Student: The target is a DUF1642 domain-containing protein from Pasteurellaceae: MLENNRWIPEVTRPTLDKQDAFTAFLKSWVANKYQDEIQEHINDWLEEGEEFDIEEFGIYQDILAQWNGDNEDTAECLIKWQGWSYADAKEFEEKCLSLDIDKHEKKVSEDWIKTHGYELPFPVGSKVKWRKYEGIIQEDPDNYYFPQGLVCVLTDEMTAENKRNAENGLSHRRGGYIAKWEELEFISIA

The starting minibinder is: MNLKDLTLEELKVLMKATVKSMQESLRDAKENGEGGYAAIFQAYKARILAIEAEINIKEAEQQ

The predicted pose of the binder on its target:
Amino acid sequence: MLENNRWIPEVTRPTLDKQDAFTAFLKSWVANKYQDEIQEHINDWLEEGEEFDIEEFGIYQDILAQWNGDNEDTAECLIKWQGWSYADAKEFEEKCLSLDIDKHEKKVSEDWIKTHGYELPFPVGSKVKWRKYEGIIQEDPDNYYFPQGLVCVLTDEMTAENKRNAENGLSHRRGGYIAKWEELEFISIA
Amino acid sequence: MNLKDLTLEELKVLMKATVKSMQESLRDAKENGEGGYAAIFQAYKARILAIEAEINIKEAEQQ
């Protein structure tokens, strides 16, 4: 729905609390790692009707207790204070990254767009205002941003910079700012 | 105690007890908030895998 040259979705974008998303990611990562490591070996030995569920146990809480924003430092603390093996701590350092939090955020946004059938509200090449900037909605050749309800906005200043760099034989190019569809104010069709 | 000295039936009893002990120890650590949950899990996993390996050996010897 368009109001005052803005796209207003009927259902707003889910606000992802980053701490809750991180906790959910840790639970999932721990579950995949430790549940899968043991499940086949214990199935025949559980009490009748009993199930093993790694989430009943607090393994992810070891990580939360030591988390300081840096995977390498956290891995060292897991070894030192939580008794983790070097192998487990290294796996955490290498695989339990902020990239997977970004992947979770991406999935939540994609599910929101897909579930509600939302589509790009202003065509590529439209002039828009985003925060203090004016610029042009760019193509999404890899289909990476539009499925998330995002666009790349190449500002007027970036356009001028790209032109100057090209004229000066420099290869550097600005790609634009990533903007949410609902944060755009439509100005004109290009 | 050496696992090789146990009979197949003794190994099976030990395995079932070890799995139960793992669950109880992890639950107790969670309820008490003490931390070190992965270390408890890995210690039990090592025991479980060792018992499983000896069970497999004993079962193969019975064929």
């Amino acid at each position: 729905m368009l109001e005052n040259n803005r796209w207003i979705p009927e259902v707003t974008r889910p606000t992802l609390d980053k701490q809750d998303a991180f906790t959910a990611f840790l639970k999932s990562w721990v579950a995949n790692k430790y549940q899968d490591e043991i499940q086949e070996h214990i199935n025949d030995w559980l009490e009748e009707g009993e199930e093993f569920d790694i989430e009943e146990f607090g393994i992810y809480q070891d990580i939360l207790a030591q988390w300081n924003g840096d995977n390498e430092d956290t891995a060292e603390c897991l070894i030192k204070w939580q008794g983790w093996s070097y192998a487990d701590a290294k796996e955490f350092e290498e695989k339990c990254l902020s990239l997977d939090i970004d992947k979770h955020e991406k999935k939540v946004s994609e599910d929101w767009i897909k579930t509600h059938g939302y589509e790009l509200p202003f065509p590529v090449g439209s002039k828009v205002k985003w925060r203090k900037y004016e610029g042009i909605i760019q193509e999404d050749p890899d289909n990476y941003y539009f499925p998330q309800g995002l666009v790349c906005v190449l500002t007027d200043e970036m356009t001028a910079e790209n032109k100057r760099n090209a004229e000066n034989g420099l290869s550097h190019r600005r790609g634009g700012y990533i903007a949410k569809w609902e944060e755009l104010e439509f100005i004109s069709i290009a | 105690m050496n696992l090789k000295d146990l009979t197949l039936e003794e190994l099976k009893v030990l395995m079932k007890a070890t799995v139960k002990s793992m669950q109880e120890s992890l639950r107790d650590a969670k309820e008490n908030g003490e931390g070190g949950y992965a270390a408890i899990f890995q210690a039990y996993k090592a025991r479980i895998l060792a018992i499983e390996a000896e069970i497999n050996i004993k079962e193969a010897e019975q064929q």

Tutor: All structures and binding changes here are computed predictions, not observations.

Student: Binder Phe41, in helix 2, packs against target Tyr34, Ile38, Ile54 and Ile59. What does F41Y do to the interaction?

Tutor: It is predicted to tighten it. Tyr41 keeps that packing and hydrogen-bonds to target Glu37 and the Tyr34 backbone, so the hydroxyl probably finds polar partners beside a hydrophobic pocket. This becomes the reference, our running best.

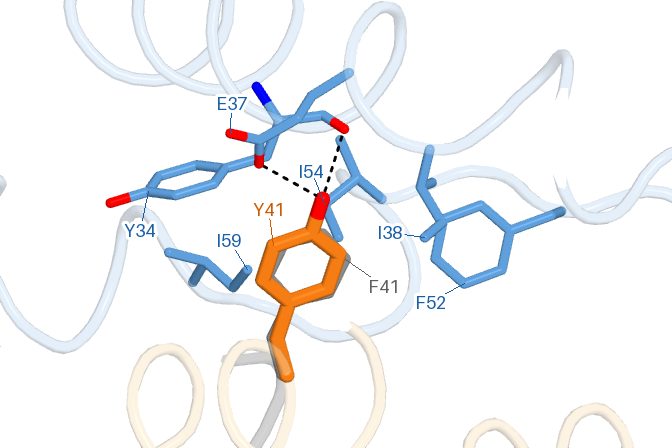
F41Y beside target Tyr34, Glu37, Ile38, Ile54 and Ile59, with the old side chain gray, the new one orange and the target blue. The close-ups each come from a single predicted structure, whose polar contacts are dashed; only those that persist from model to model count as bonds in the text.

Student: Binder Ala39 touches target Gly83, and Tyr41 sits in that pocket. True or false: A39G/Y41F changes binding very little.

Tutor: False; predicted binding deteriorates. Gly39 hardly reaches the target, and Phe41 lacks the hydrogen bonds. Removing the hydroxyl could explain it, leaving glycine's share uncertain.

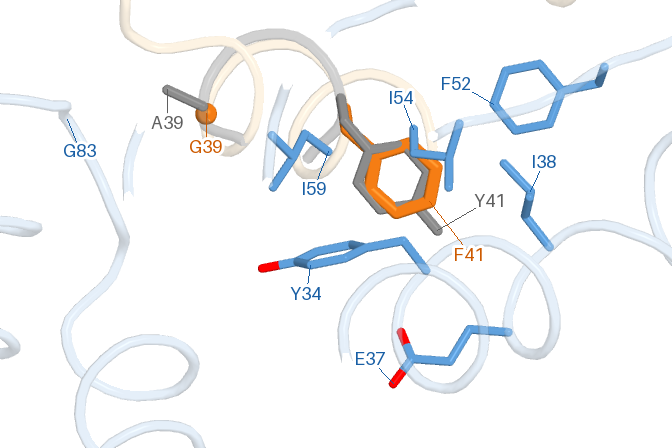
A39G/Y41F with target Tyr34, Glu37, Ile38 and Gly83.

Student: Binder Met15, in helix 1, rests on target Trp45. Does M15V tighten or loosen binding?

Tutor: It loosens it, by the prediction. Valine still touches that ring, but contacts shift elsewhere, with binder Met22 leaving target Phe52. The shorter, branched side chain may seat the helix differently.

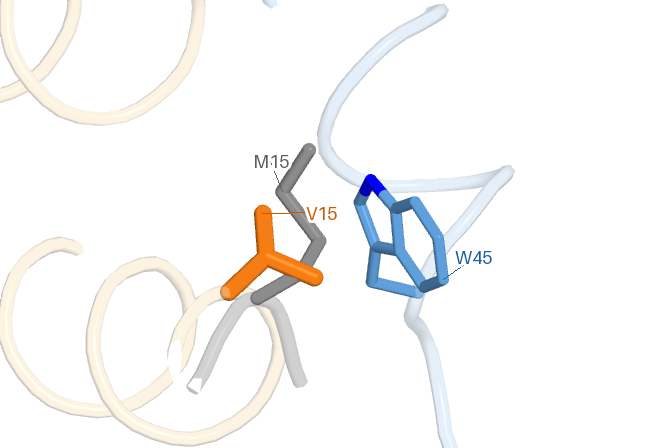
M15V at target Trp45, with the old binder laid onto the new pose.

Student: Binder Ile55, in helix 2, also meets target Trp45. Which way does I55M shift affinity?

Tutor: Neither way; computed affinity is about unchanged. Methionine keeps the contact, so either hydrophobic side chain seems adequate. The reference stays.

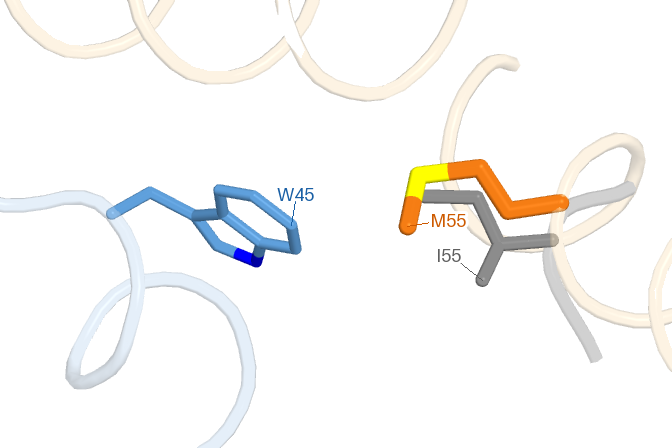
I55M beside target Trp45.

Student: In helix 1, binder Lys16 grazes target Trp45 and Glu47, while Met22 packs against target Phe52. Is binding diminished with K16F/M22S?

Tutor: Yes, greatly, in the prediction. Neither new residue holds a steady contact, and the binder sits differently. Small, polar serine may remove a hydrophobic support, but the two effects cannot be separated.

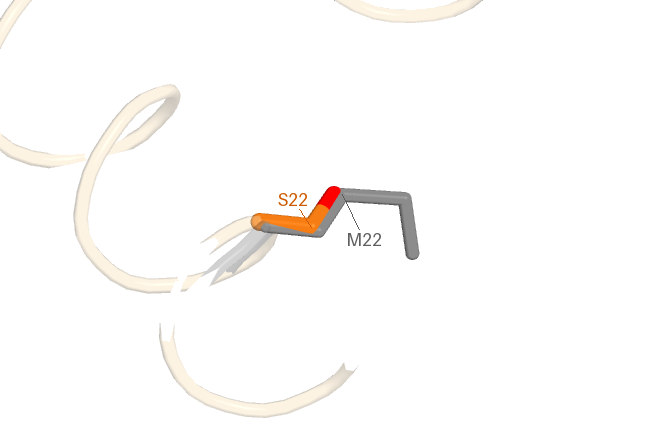
M22S, with the old binder laid onto the new pose and no target residue near enough to draw.

Student: Binder Tyr41 lies against target Tyr34, Ile38, Ile54 and Ile59. Would Y41D strengthen the grip?

Tutor: No, the modelled grip weakens. Aspartate hydrogen-bonds to target Tyr34 and the Gly58 and Ile59 backbone, but loses the isoleucine packing. Those bonds probably cannot repay burying a charge in place of a ring.

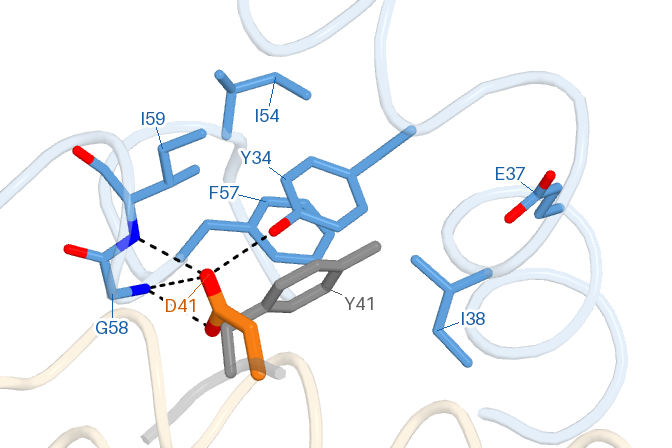
Y41D among target Tyr34, Ile38, Ile54, Gly58 and Ile59.

Student: Binder Lys45, in helix 2, packs on target Glu37 and Ile38 and forms a salt bridge with the glutamate. What does K45L do?

Tutor: Nothing notable; the predicted interaction holds. Leucine retains the packing without the bridge, suggesting the charge is dispensable. We keep lysine.

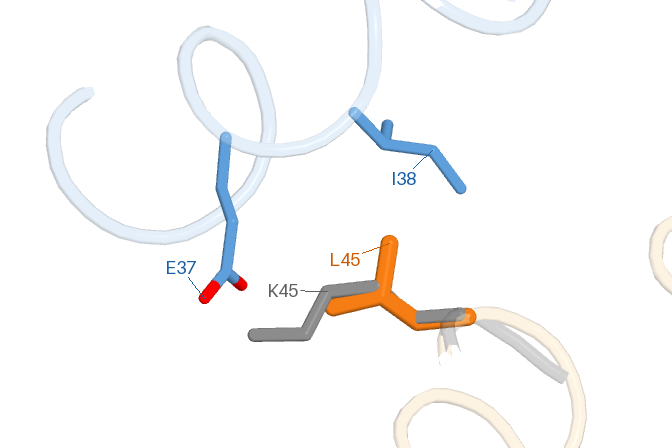
K45L beside target Glu37 and Ile38.

Student: Binder Lys20, in helix 1, only brushes target Glu47. True or false: K20L makes little difference.

Tutor: False; computed binding worsens. Leucine packs against the glutamate, while binder Gly36 and Tyr37 lose backbone hydrogen bonds to the target. An acidic neighbour may prefer lysine, though that hardly explains the distant changes.

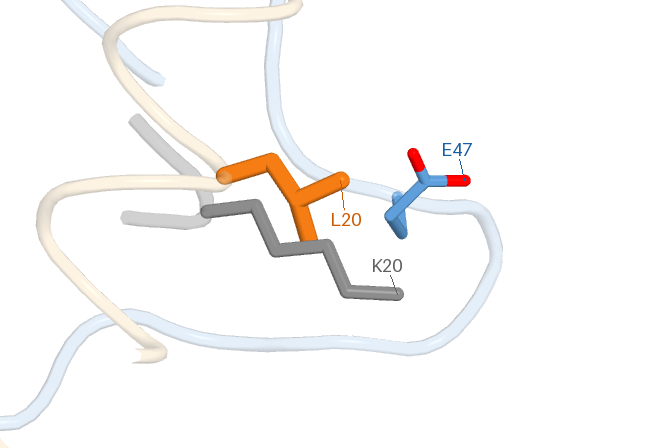
K20L near target Glu47.

Student: Binder Ala38, early in helix 2, touches target Trp84, and its backbone bonds to target Asp62. Is binding tighter or looser with A38M?

Tutor: Tighter, the prediction says. Methionine keeps both contacts and reaches target Tyr34, Ile59 and Asp88, probably filling space that alanine leaves empty. The reference is now F41Y/A38M.

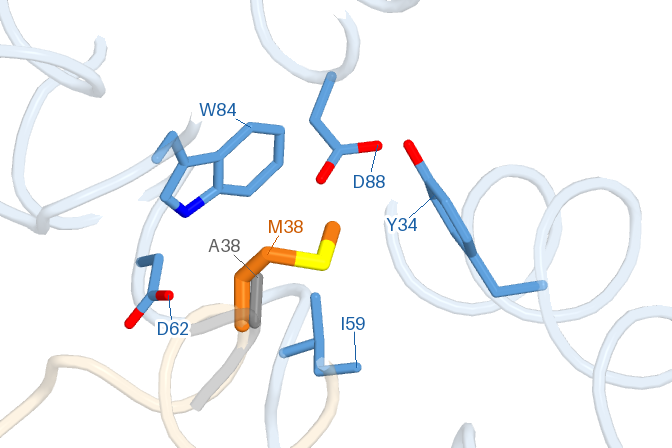
A38M with target Tyr34, Ile59, Asp62, Trp84 and Asp88.

Student: Binder Tyr41 occupies its pocket, and Glu52, farther along helix 2, hydrogen-bonds to target His41. Which way does Y41L/E52Q move affinity?

Tutor: Sharply downward, as modelled. Leu41 retains only target Ile54 and Ile59, and Gln52 touches the histidine without bonding. Lost packing and lost hydrogen bonds could both contribute.

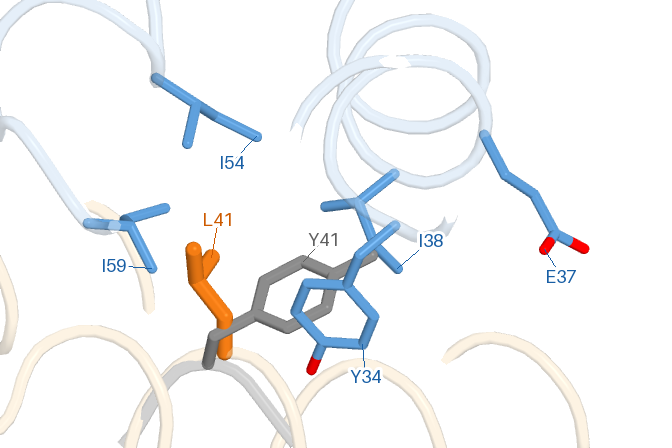
Y41L with target Tyr34, Glu37, Ile38, Ile54 and Ile59.

Student: Binder Met38 contacts target Tyr34, Ile59, Asp62, Trp84 and Asp88, and binder Leu49 packs on target His41. Does M38V/L49T diminish binding?

Tutor: Yes, predicted binding falls a long way. Valine keeps only target Ile59 and Trp84, and threonine has no stable contact. Both are shorter and less suited to helices, so either could be responsible.

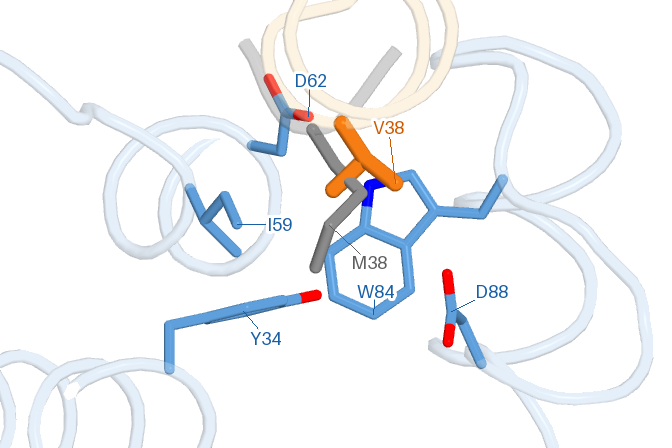
M38V with target Tyr34, Ile59, Asp62, Trp84 and Asp88.

Student: In this reference, binder Lys20 forms a salt bridge with target Glu47, and binder Glu52 bonds to target His41. Would K20Y/E52Y strengthen the grip?

Tutor: No, it is expected to weaken. Tyr20 makes no lasting contact, and Tyr52 leans on the histidine without a hydrogen bond. Each removes a polar pairing, a plausible cost that we cannot apportion.

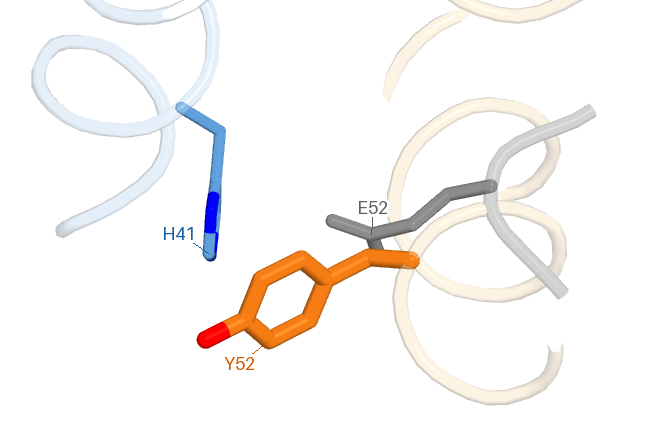
E52Y beside target His41.

Student: Binder Lys30, late in helix 1, packs on target Glu56 and Phe57 and bonds to the former's backbone. How does K30Y affect the interaction?

Tutor: The computed interaction holds steady. Tyrosine trades those contacts for packing on target Gln61, apparently an even exchange. It is not carried forward.

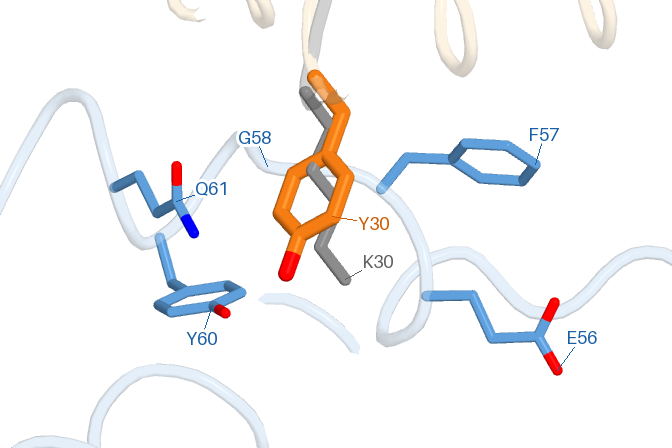
K30Y near target Glu56, Phe57 and Gln61.

Student: Binder Gln23, in helix 1, touches target Phe57, as does Lys30. True or false: Q23M/K30I changes binding very little.

Tutor: False; predicted binding improves. Met23 spreads across target Leu46, Glu50, Phe52 and Phe57, while Ile30 packs on target Phe57 and Gly58. Nonpolar side chains probably suit this aromatic patch, though neither earns the credit alone. Binder Tyr41 loses its bond to the target backbone, but both substitutions join the reference.

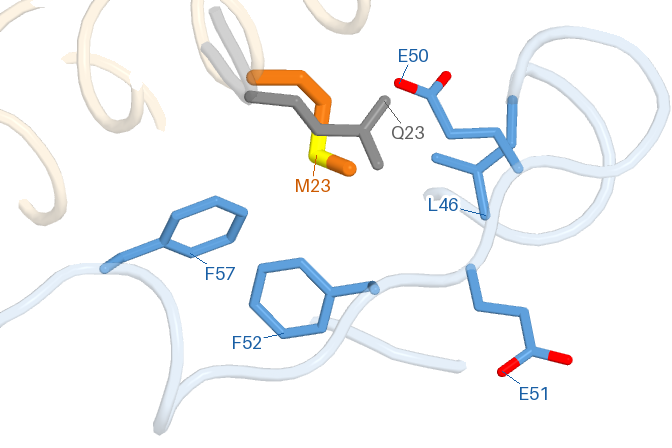
Q23M with target Leu46, Glu50, Phe52 and Phe57.

Student: In helix 2, binder Gln42 hydrogen-bonds to target Asp88, and Lys45 pairs with target Glu37. Does Q42R/K45L tighten or loosen binding?

Tutor: Seemingly neither, in the prediction. Arg42 forms salt bridges with both acids, while Leu45 keeps only the packing. The positive charge may simply have moved, with no net benefit. The reference stands.

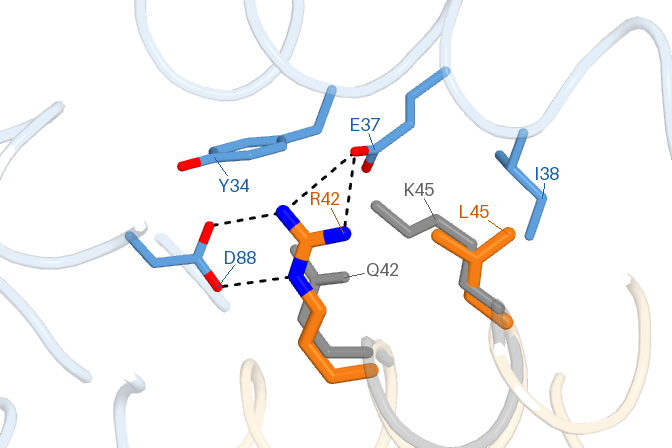
Q42R/K45L with target Glu37, Ile38 and Asp88.

Student: Binder Tyr37, opening helix 2, contacts target Phe57, Gly58, Ile59, Gln61 and Asp62, and Lys45 still pairs with target Glu37. Where does Y37G/K45L send affinity?

Tutor: Computed affinity stays about level, so the reference is unchanged. Gly37 trades its predecessor's contacts for a backbone hydrogen bond with target Phe57, and Leu45 packs without the bridge. Binder Lys16 gains contacts with target Trp45, which may compensate, but the tolerance is not clearly explained.

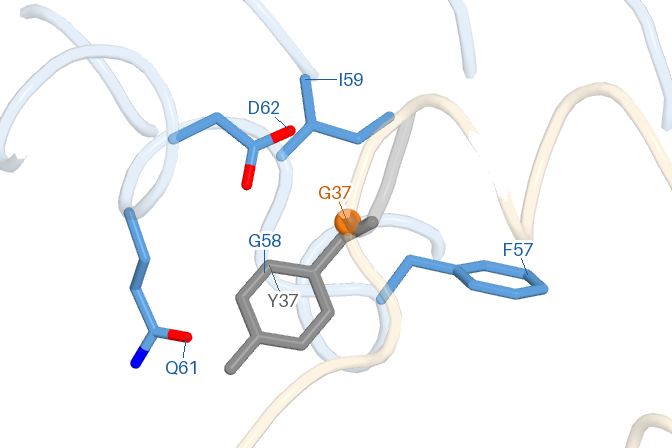
Y37G with target Phe57, Gly58, Ile59, Gln61 and Asp62.

Student: Binder Ile48, midway along helix 2, packs against target Ile38 and Ile42. Is binding diminished with I48V?

Tutor: Yes, predicted binding is far poorer, and the binder cannot be placed reliably. Losing one carbon might open a gap in a snug hydrophobic contact, but without a trustworthy structure that is conjecture.

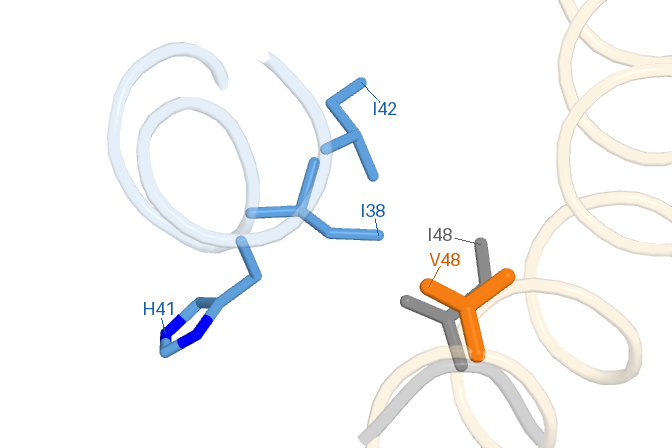
I48V, laid onto the earlier design's pose, with target Ile38, His41 and Ile42.

Student: Binder Lys45 retains its packing and its salt bridge to target Glu37. Would K45L alone strengthen this reference's grip?

Tutor: No, modelled binding stays roughly where it is. Leucine again packs on target Glu37 and Ile38, suggesting that it can stand in for lysine's hydrocarbon stem. The reference keeps lysine.

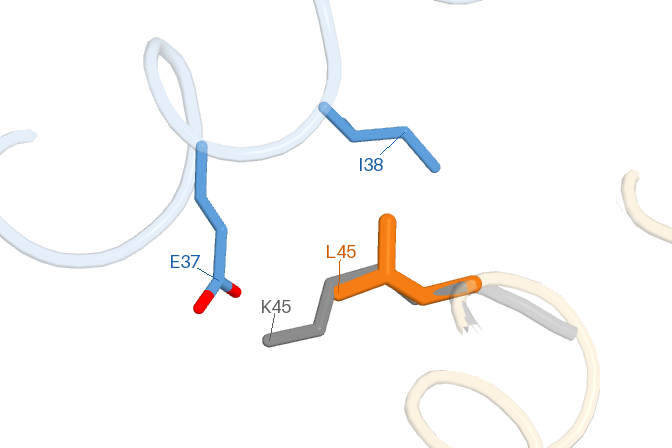
K45L against target Glu37 and Ile38.

Student: Which design comes out best overall?

Tutor: Q23M/K30I/A38M/F41Y, with a confidently modelled interface and far better predicted binding than the start: MNLKDLTLEELKVLMKATVKSMMESLRDAIENGEGGYMAIYQAYKARILAIEAEINIKEAEQQ

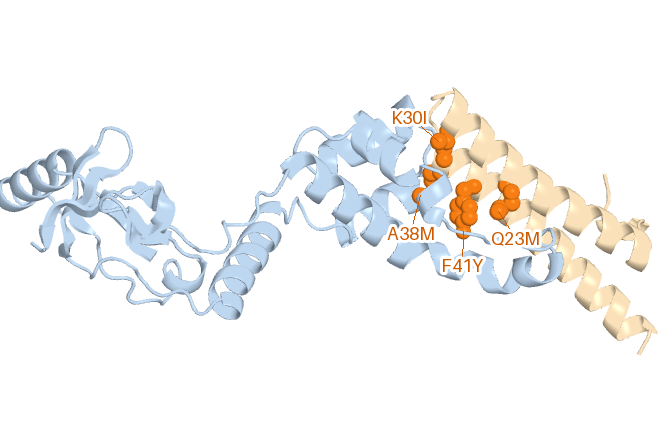
The final complex, with the target pale blue, the binder pale orange and side chains that differ from the start as orange spheres.

Student: What does this target want from a binder?

Tutor: The predictions favor well-filled hydrophobic sites with polar partners at their edges. On binder helix 2, they favor Tyr41 packing among the target's isoleucines and bonding to its Glu37, long Met38 reaching target Tyr34 and Trp84, and Ile48 against target Ile38 and Ile42. On helix 1, they favor Met15 on target Trp45, Lys20 near target Glu47, and the nonpolar pair Met23 and Ile30 around target Phe57.

Binder Met22, Leu49 and Glu52 seem worth keeping, though they change only alongside other residues. Positions 45 and 55, and perhaps 37, look more tolerant. The predictions argue against shortening the hydrophobic side chains at 15, 38 and 48, putting an acid at 41, or assuming that another salt bridge will improve binding.